# Nanobody variants against a DUF2141 domain-containing protein

Target, a DUF2141 domain-containing protein: MTSSVIYSRLNVKMKSGDTAFSEDISLEKGTCVGVVFIPFKKQEPEFAVDIEIRLPQGGVLLNPTDYRDYTHKGGGFFNGMKQVNFPTNNNRFFISVNSENQLVNDFNGQLIFAIKREEE

Starting nanobody, numbered sequentially along the chain: EVQLVESGGGVVQPGGSLRLSCAASGSISSFYFLYWYRQAAGIERELIATIDSGGDTFYVDSVKGRFTISRDNSENTMYLQMNSLRAEDTGLYYCAANEDVRLLYIDYWGQGTLVTVSS

Here is the predicted structure of the unmutated complex.
Amino acid sequence: MTSSVIYSRLNVKMKSGDTAFSEDISLEKGTCVGVVFIPFKKQEPEFAVDIEIRLPQGGVLLNPTDYRDYTHKGGGFFNGMKQVNFPTNNNRFFISVNSENQLVNDFNGQLIFAIKREEE
Amino acid sequence: EVQLVESGGGVVQPGGSLRLSCAASGSISSFYFLYWYRQAAGIERELIATIDSGGDTFYVDSVKGRFTISRDNSENTMYLQMNSLRAEDTGLYYCAANEDVRLLYIDYWGQGTLVTVSS
């Protein structure tokens, strides 16, 4: 049985030497109920690489915290995601990734949003 | 030292179907998450489907209803059934796996199998 939850994704691509990444993502109408960051390779920065999610109106939705706050916590795929609860309303959300220091290695991965759609 | 090998890619017309396989050199039951990713030219890899050890699946919106991920632990193989293929599904398809349920990153990547959807 397929879940009614859909997933939206945004690739994070930061090269060695970078300190910042920003992009927006349009999230389909519904409720965002989970967020996870999956690095494509093992990441070992000895400093913070913060992820921040801002509301369409400019306010902070999720305060900047280290990317490890967004990594999977074990269990089932959904249950291990960072649990959130915000309406999407087909809006654009603004994603910032800021490294405390210049990255020594590429920092690549995918930020995935679990969205519970409004279905009739 | 696990290796993942994809197969089943090829050229297909729009509306057609393909079934991809991902065979593991070790026991597939030792992986907690198994994934299919794809990479179109000029685009970074994107997750399209995943299946956990309990058989729970999920899909990105662009493939939901058209693609089905499954796993067969006795054959040590994961599958992706792709139906109603579209030109935008063209790309290199990778299987990927996590060994540890506490995992923060992808442990293993396959080398990819090419799917071309052309009229």

All structures and binding outcomes below were computed rather than measured.

## F33S+I106Q

The F33S+I106Q variant underperformed the starting sequence in predicted binding. The swaps made hydrophobic residues in CDR1 and CDR3 polar, but neither sequence could be placed reliably on the target, so contacts offered no explanation. The start remained the parent sequence.

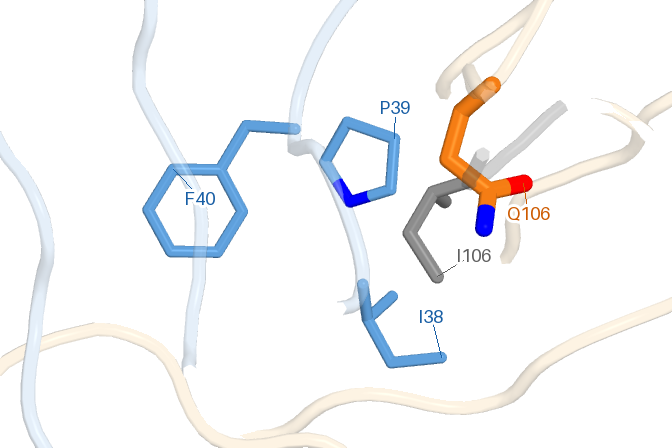
I106Q is shown with target I38, P39 and F40, the old side chain in gray, the new in orange and target residues in blue. Only one of the repeated predictions is pictured each time, with dashes for its possible hydrogen bonds; the text follows the consensus of the predictions, so the two can differ.

## F58M+Y105A

In the predictions, F58M+Y105A looked like a large improvement. The nanobody gained a defined binding position, with CDR2 M58 against target Y7 and F77, and CDR3 A105 against target P39. Neither swap could be credited alone, and both entered the parent sequence.

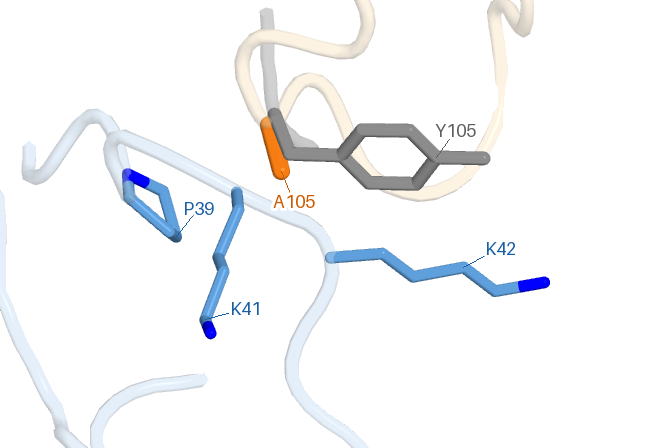
Y105A is shown with target P39, K41 and K42.

## F33Y+A105I

F33Y+A105I badly hurt predicted binding. Binder F33 had rested against target H72 and F77, and A105 against target P39. With a hydroxyl added at 33 and a branched side chain at 105, the design had no reliable placement.

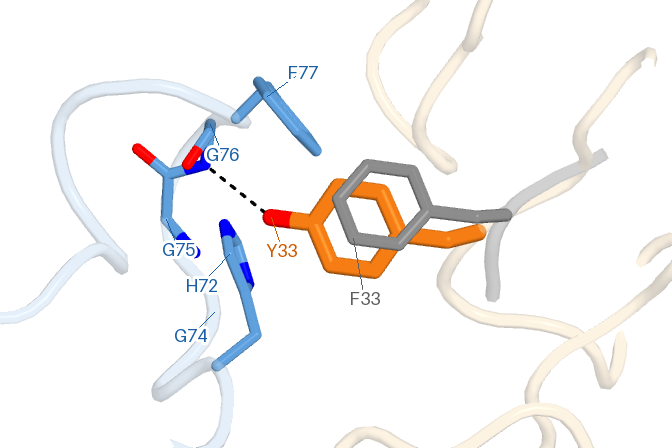
F33Y is shown with target H72, G75 and F77.

## D52Y+I106M

The expected effect of D52Y+I106M on affinity was strongly detrimental. CDR2 D52 had grazed target G75 and G76, while binder I106 had met target I38 and F40 and shared a backbone hydrogen bond with target P39. No dependable complex emerged, leaving the cause unresolved.

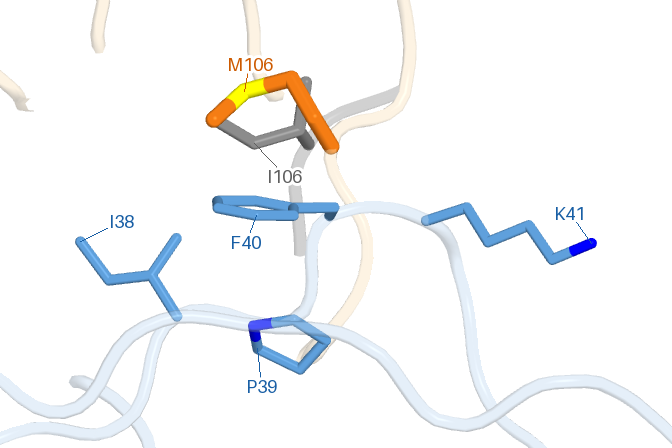
I106M, overlaid on the earlier design's pose, is shown with target I38, P39 and F40.

## F33E+A105M

F33E+A105M was a probable major impairment in the model. The binding position again became uncertain. Placing a charge where binder F33 had met target H72 and F77 was plausibly costly, although the longer side chain beside target P39 may have contributed.

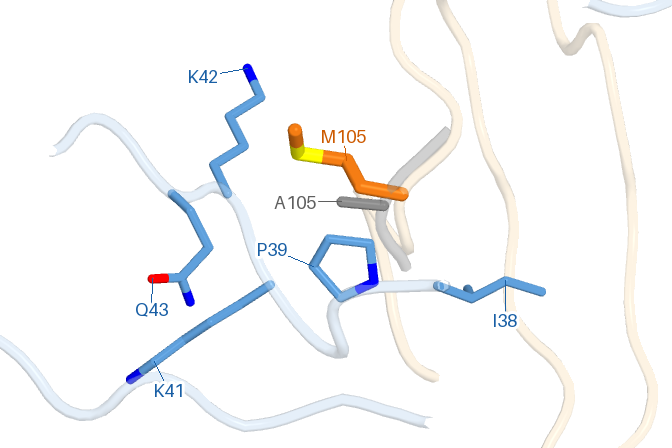
A105M is shown with target P39, K41 and K42.

## L104F+A105W

After L104F+A105W, the binder was predicted to hold the target more tightly than the parent sequence did. In CDR3, F104 kept leucine's contact with target H72, while W105 reached beyond target P39 to K41 and K42, whose hydrocarbon stems may suit a broad ring. Binder L47 and K64 gained hydrogen bonds to target Q110 and V5, respectively. Both swaps were carried forward.

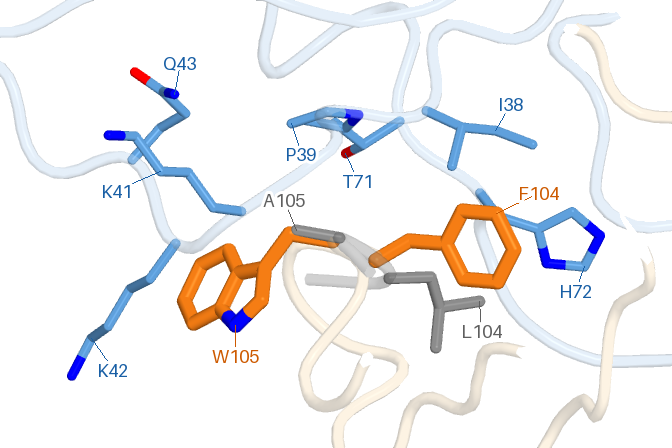
L104F+A105W is shown with target P39, K41, K42 and H72.

## Y32L+M58W

The Y32L+M58W variant's computed binding fell far below that of the parent sequence. CDR1 Y32 had lain against target G74 and G75, hydrogen-bonding to the G75 backbone, whereas leucine made no consistent contact. Binder W58 kept methionine's partners and added a hydrogen bond to target Y7, so the loss of Y32 seemed the likelier cause.

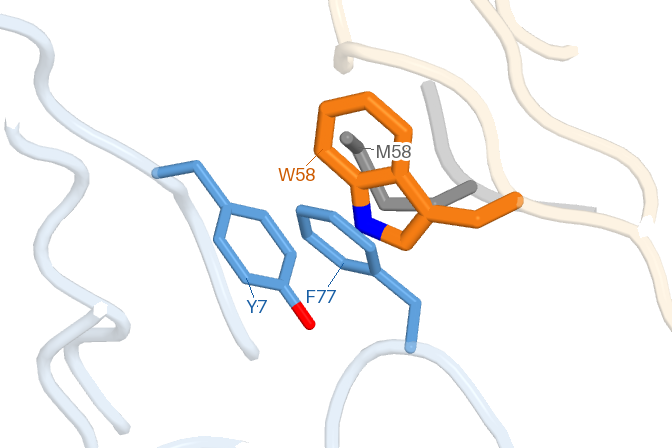
M58W is shown with target Y7 and F77.

## F33H+F104L

As modelled, F33H+F104L looked like a step backward. Binder H33 traded phenylalanine's contacts with target H72 and F77 for a hydrogen bond to the target G75 backbone, while L104 still met target H72. The new bond apparently did not offset the removal of two phenyl rings.

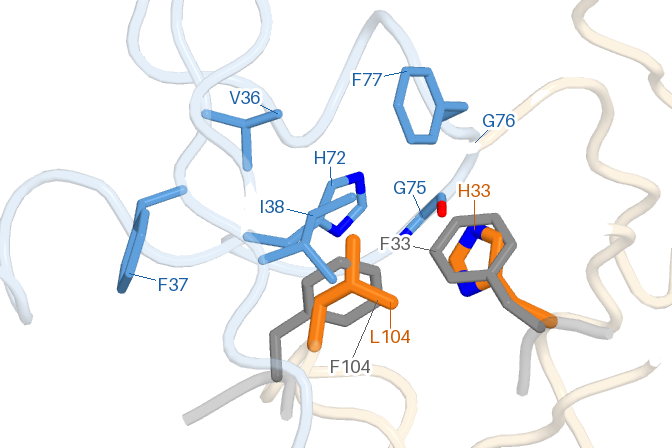
F33H+F104L is shown with target H72, G75 and F77.

## Y59H+I106V

Y59H+I106V greatly helped predicted binding. CDR2 H59 gave up tyrosine's marginal contact with target Y7. Binder V106 kept the backbone bond to target P39 and the contact with F40 but left target I38, which binder Y35 now met. The smaller valine may have allowed closer seating, though neither swap was tested alone. Both joined the parent sequence.

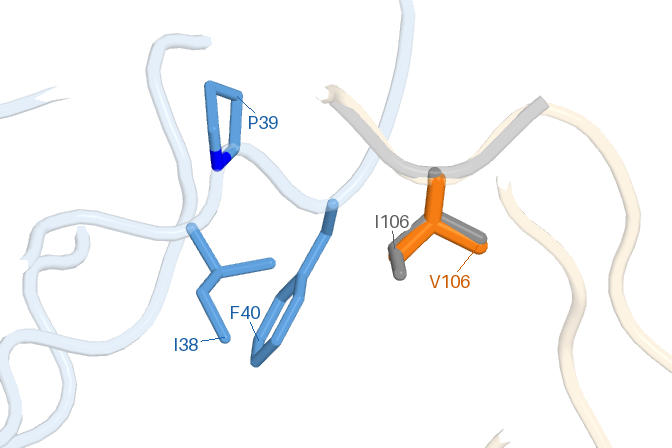
I106V is shown with target I38, P39 and F40.

## T50E+F104G

The predicted effect of T50E+F104G on affinity was severely detrimental. In the parent sequence, F104 spanned target H72, K73 and G74, whereas glycine only brushed other residues. CDR2 E50 kept threonine's contact with target F77 but put a charge beside that ring, and binder F33 lost its own contact there. Either swap could have been costly.

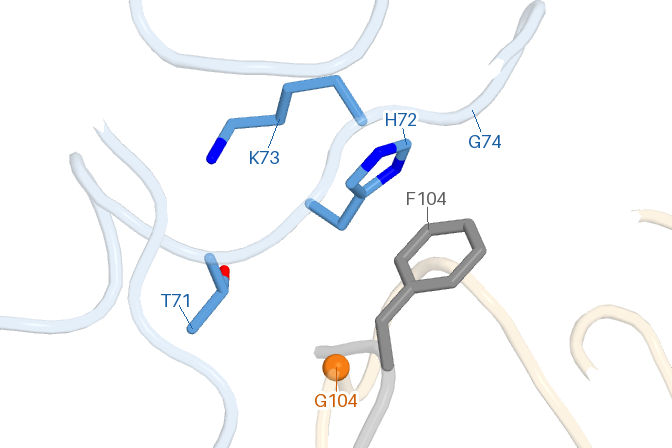
F104G is shown with target H72, K73 and G74.

## Y35I+V106F

Y35I+V106F was modelled as a probable large impairment. CDR1 I35 lost tyrosine's contact with target I38. Binder F106 reached I38 instead, but lacked valine's backbone bond to target P39 and its contact with F40, suggesting that the bulky ring displaced the loop.

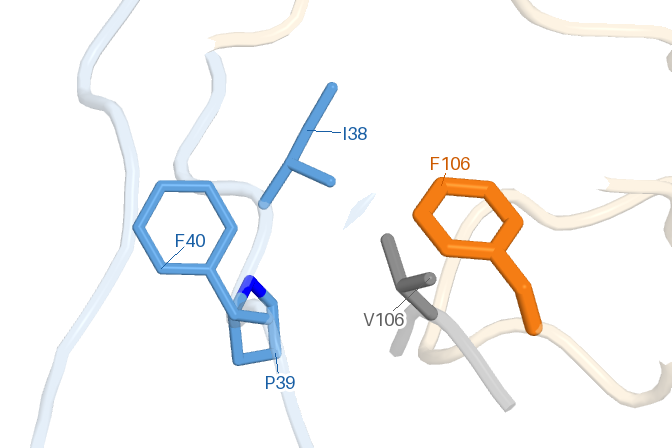
V106F is shown with target I38, P39 and F40.

## M58F+L103M

After M58F+L103M, the binder was expected to hold the target far more loosely than the parent sequence did. Binder F58 still met target Y7 and F77, and CDR3 M103 added target T71 to leucine's Y67 and R68, so local contacts did not explain the drop. Framework R45 and L47 lost backbone hydrogen bonds to target N11 and Q110, respectively, hinting at a wider shift.

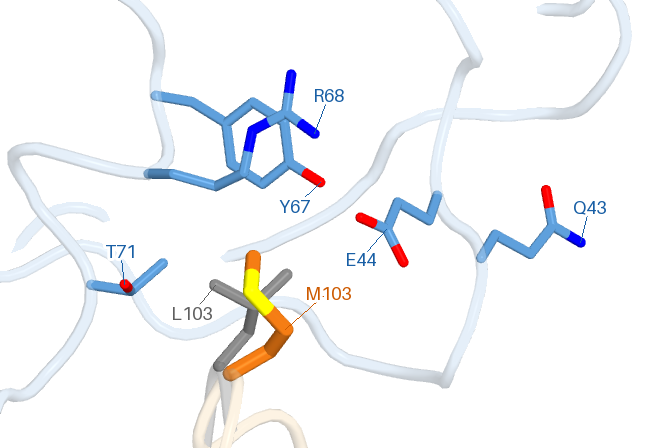
L103M is shown with target Y67, R68 and T71.

## L103M+F104L

The L103M+F104L variant greatly underperformed the parent sequence in predicted binding. Binder M103 left the target's helical Y67 and R68 for T71. Binder L104 kept target H72 and gained I38 but lost K73 and G74. Reduced coverage of this helix and loop was a plausible cause.

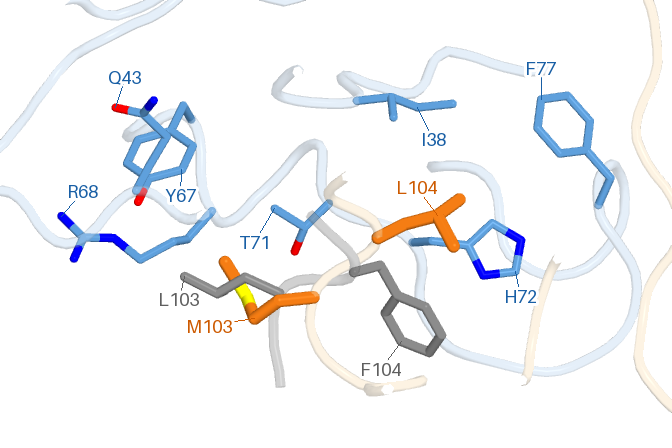
L103M+F104L is shown with target Y67, R68, T71 and H72.

## D52L+M58L

D52L+M58L looked like a large step backward in the predictions. Binder D52 had skimmed target G75, G76 and F77, and M58 had met target Y7 and F77. With leucine at both CDR2 positions, the design could not be placed reliably, so the two effects remained inseparable.

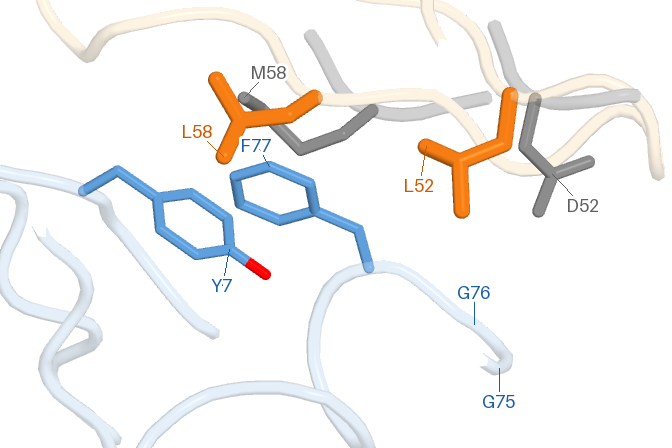
D52L+M58L is shown with target Y7, G75, G76 and F77.

## Y32N+F104S

Y32N+F104S sharply hurt computed binding. Binder N32 lost tyrosine's hold on target G74 and G75. Binder S104 met target T71 and hydrogen-bonded to the H72 backbone but no longer reached K73 or G74. Small polar groups appeared to be poor substitutes for rings along this loop.

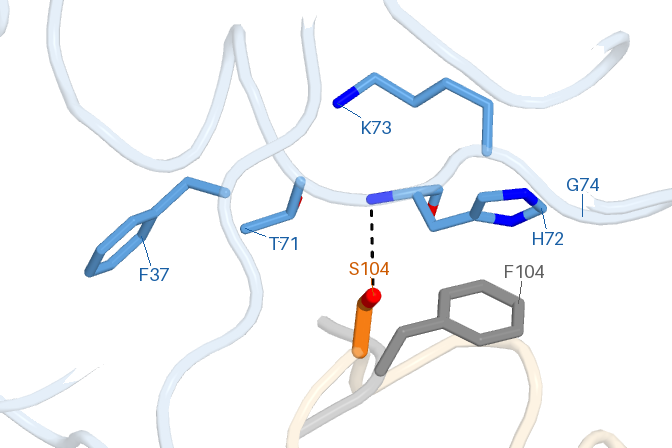
F104S is shown with target T71, H72, K73 and G74.

## F33Y+T50S

The expected effect of F33Y+T50S on affinity was strongly detrimental. Binder Y33 kept target H72 and hydrogen-bonded to the G76 backbone but lost F77, which binder S50, lacking threonine's methyl group, only grazed. Poorer burial of target F77 probably outweighed the added bond.

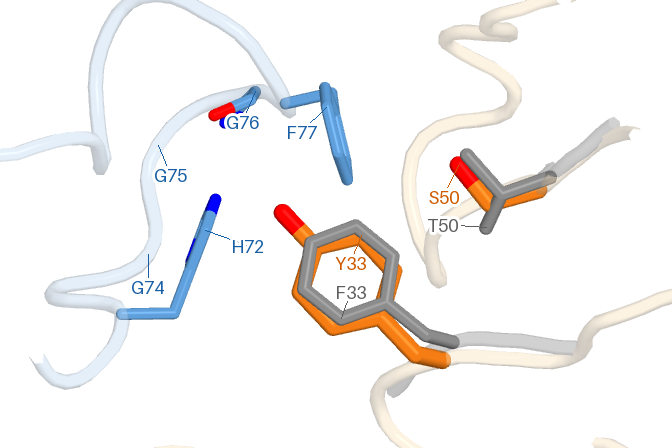
F33Y+T50S is shown with target H72, G76 and F77.

## Final sequence and target preferences

The best design carried F58M+Y59H+L104F+Y105W+I106V and was predicted to bind far better than the start.

Final sequence: EVQLVESGGGVVQPGGSLRLSCAASGSISSFYFLYWYRQAAGIERELIATIDSGGDTMHVDSVKGRFTISRDNSENTMYLQMNSLRAEDTGLYYCAANEDVRLFWVDYWGQGTLVTVSS

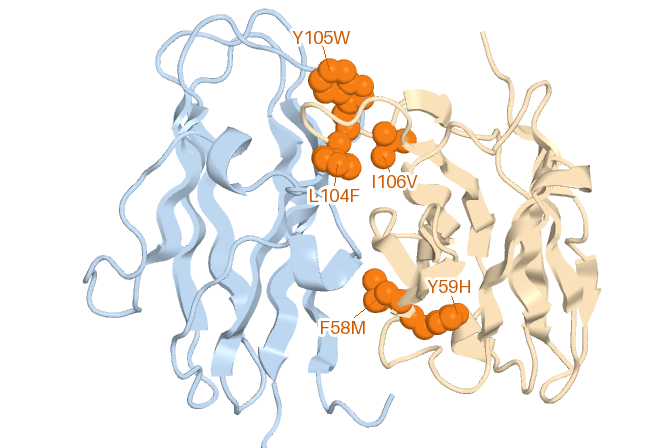
The final complex is shown with the target in pale blue, the binder in pale orange and side chains differing from the start as orange spheres.

The predictions favored aromatic side chains at binder positions 32, 33 and 104 (tyrosine, phenylalanine and phenylalanine) along the target stretch from H72 to F77. Binder T50 and M58 also covered target F77, and binder L103 met target Y67 and R68. Along target I38 to K42, the preferred combination was binder Y35, a broad W105 and a compact V106 that preserved the backbone bond to target P39.

The framework, which was never varied, supplied the rest. Binder Y37, R45 and W109 gathered around target F40, binder E44 and E46 formed salt bridges with target K13 and R9, respectively, and binder R45 and L47 made backbone hydrogen bonds to the target strands.

Because every swap came paired, single-position preferences remained inferences. The predictions disfavored removing the rings at binder 32, 33, 35 or 104, adding polarity at 33, enlarging 106, and replacing T50, D52, M58 or L103. They consistently preferred keeping aromatic packing against the target's glycine-rich loop and F77 over trading it for a new hydrogen bond.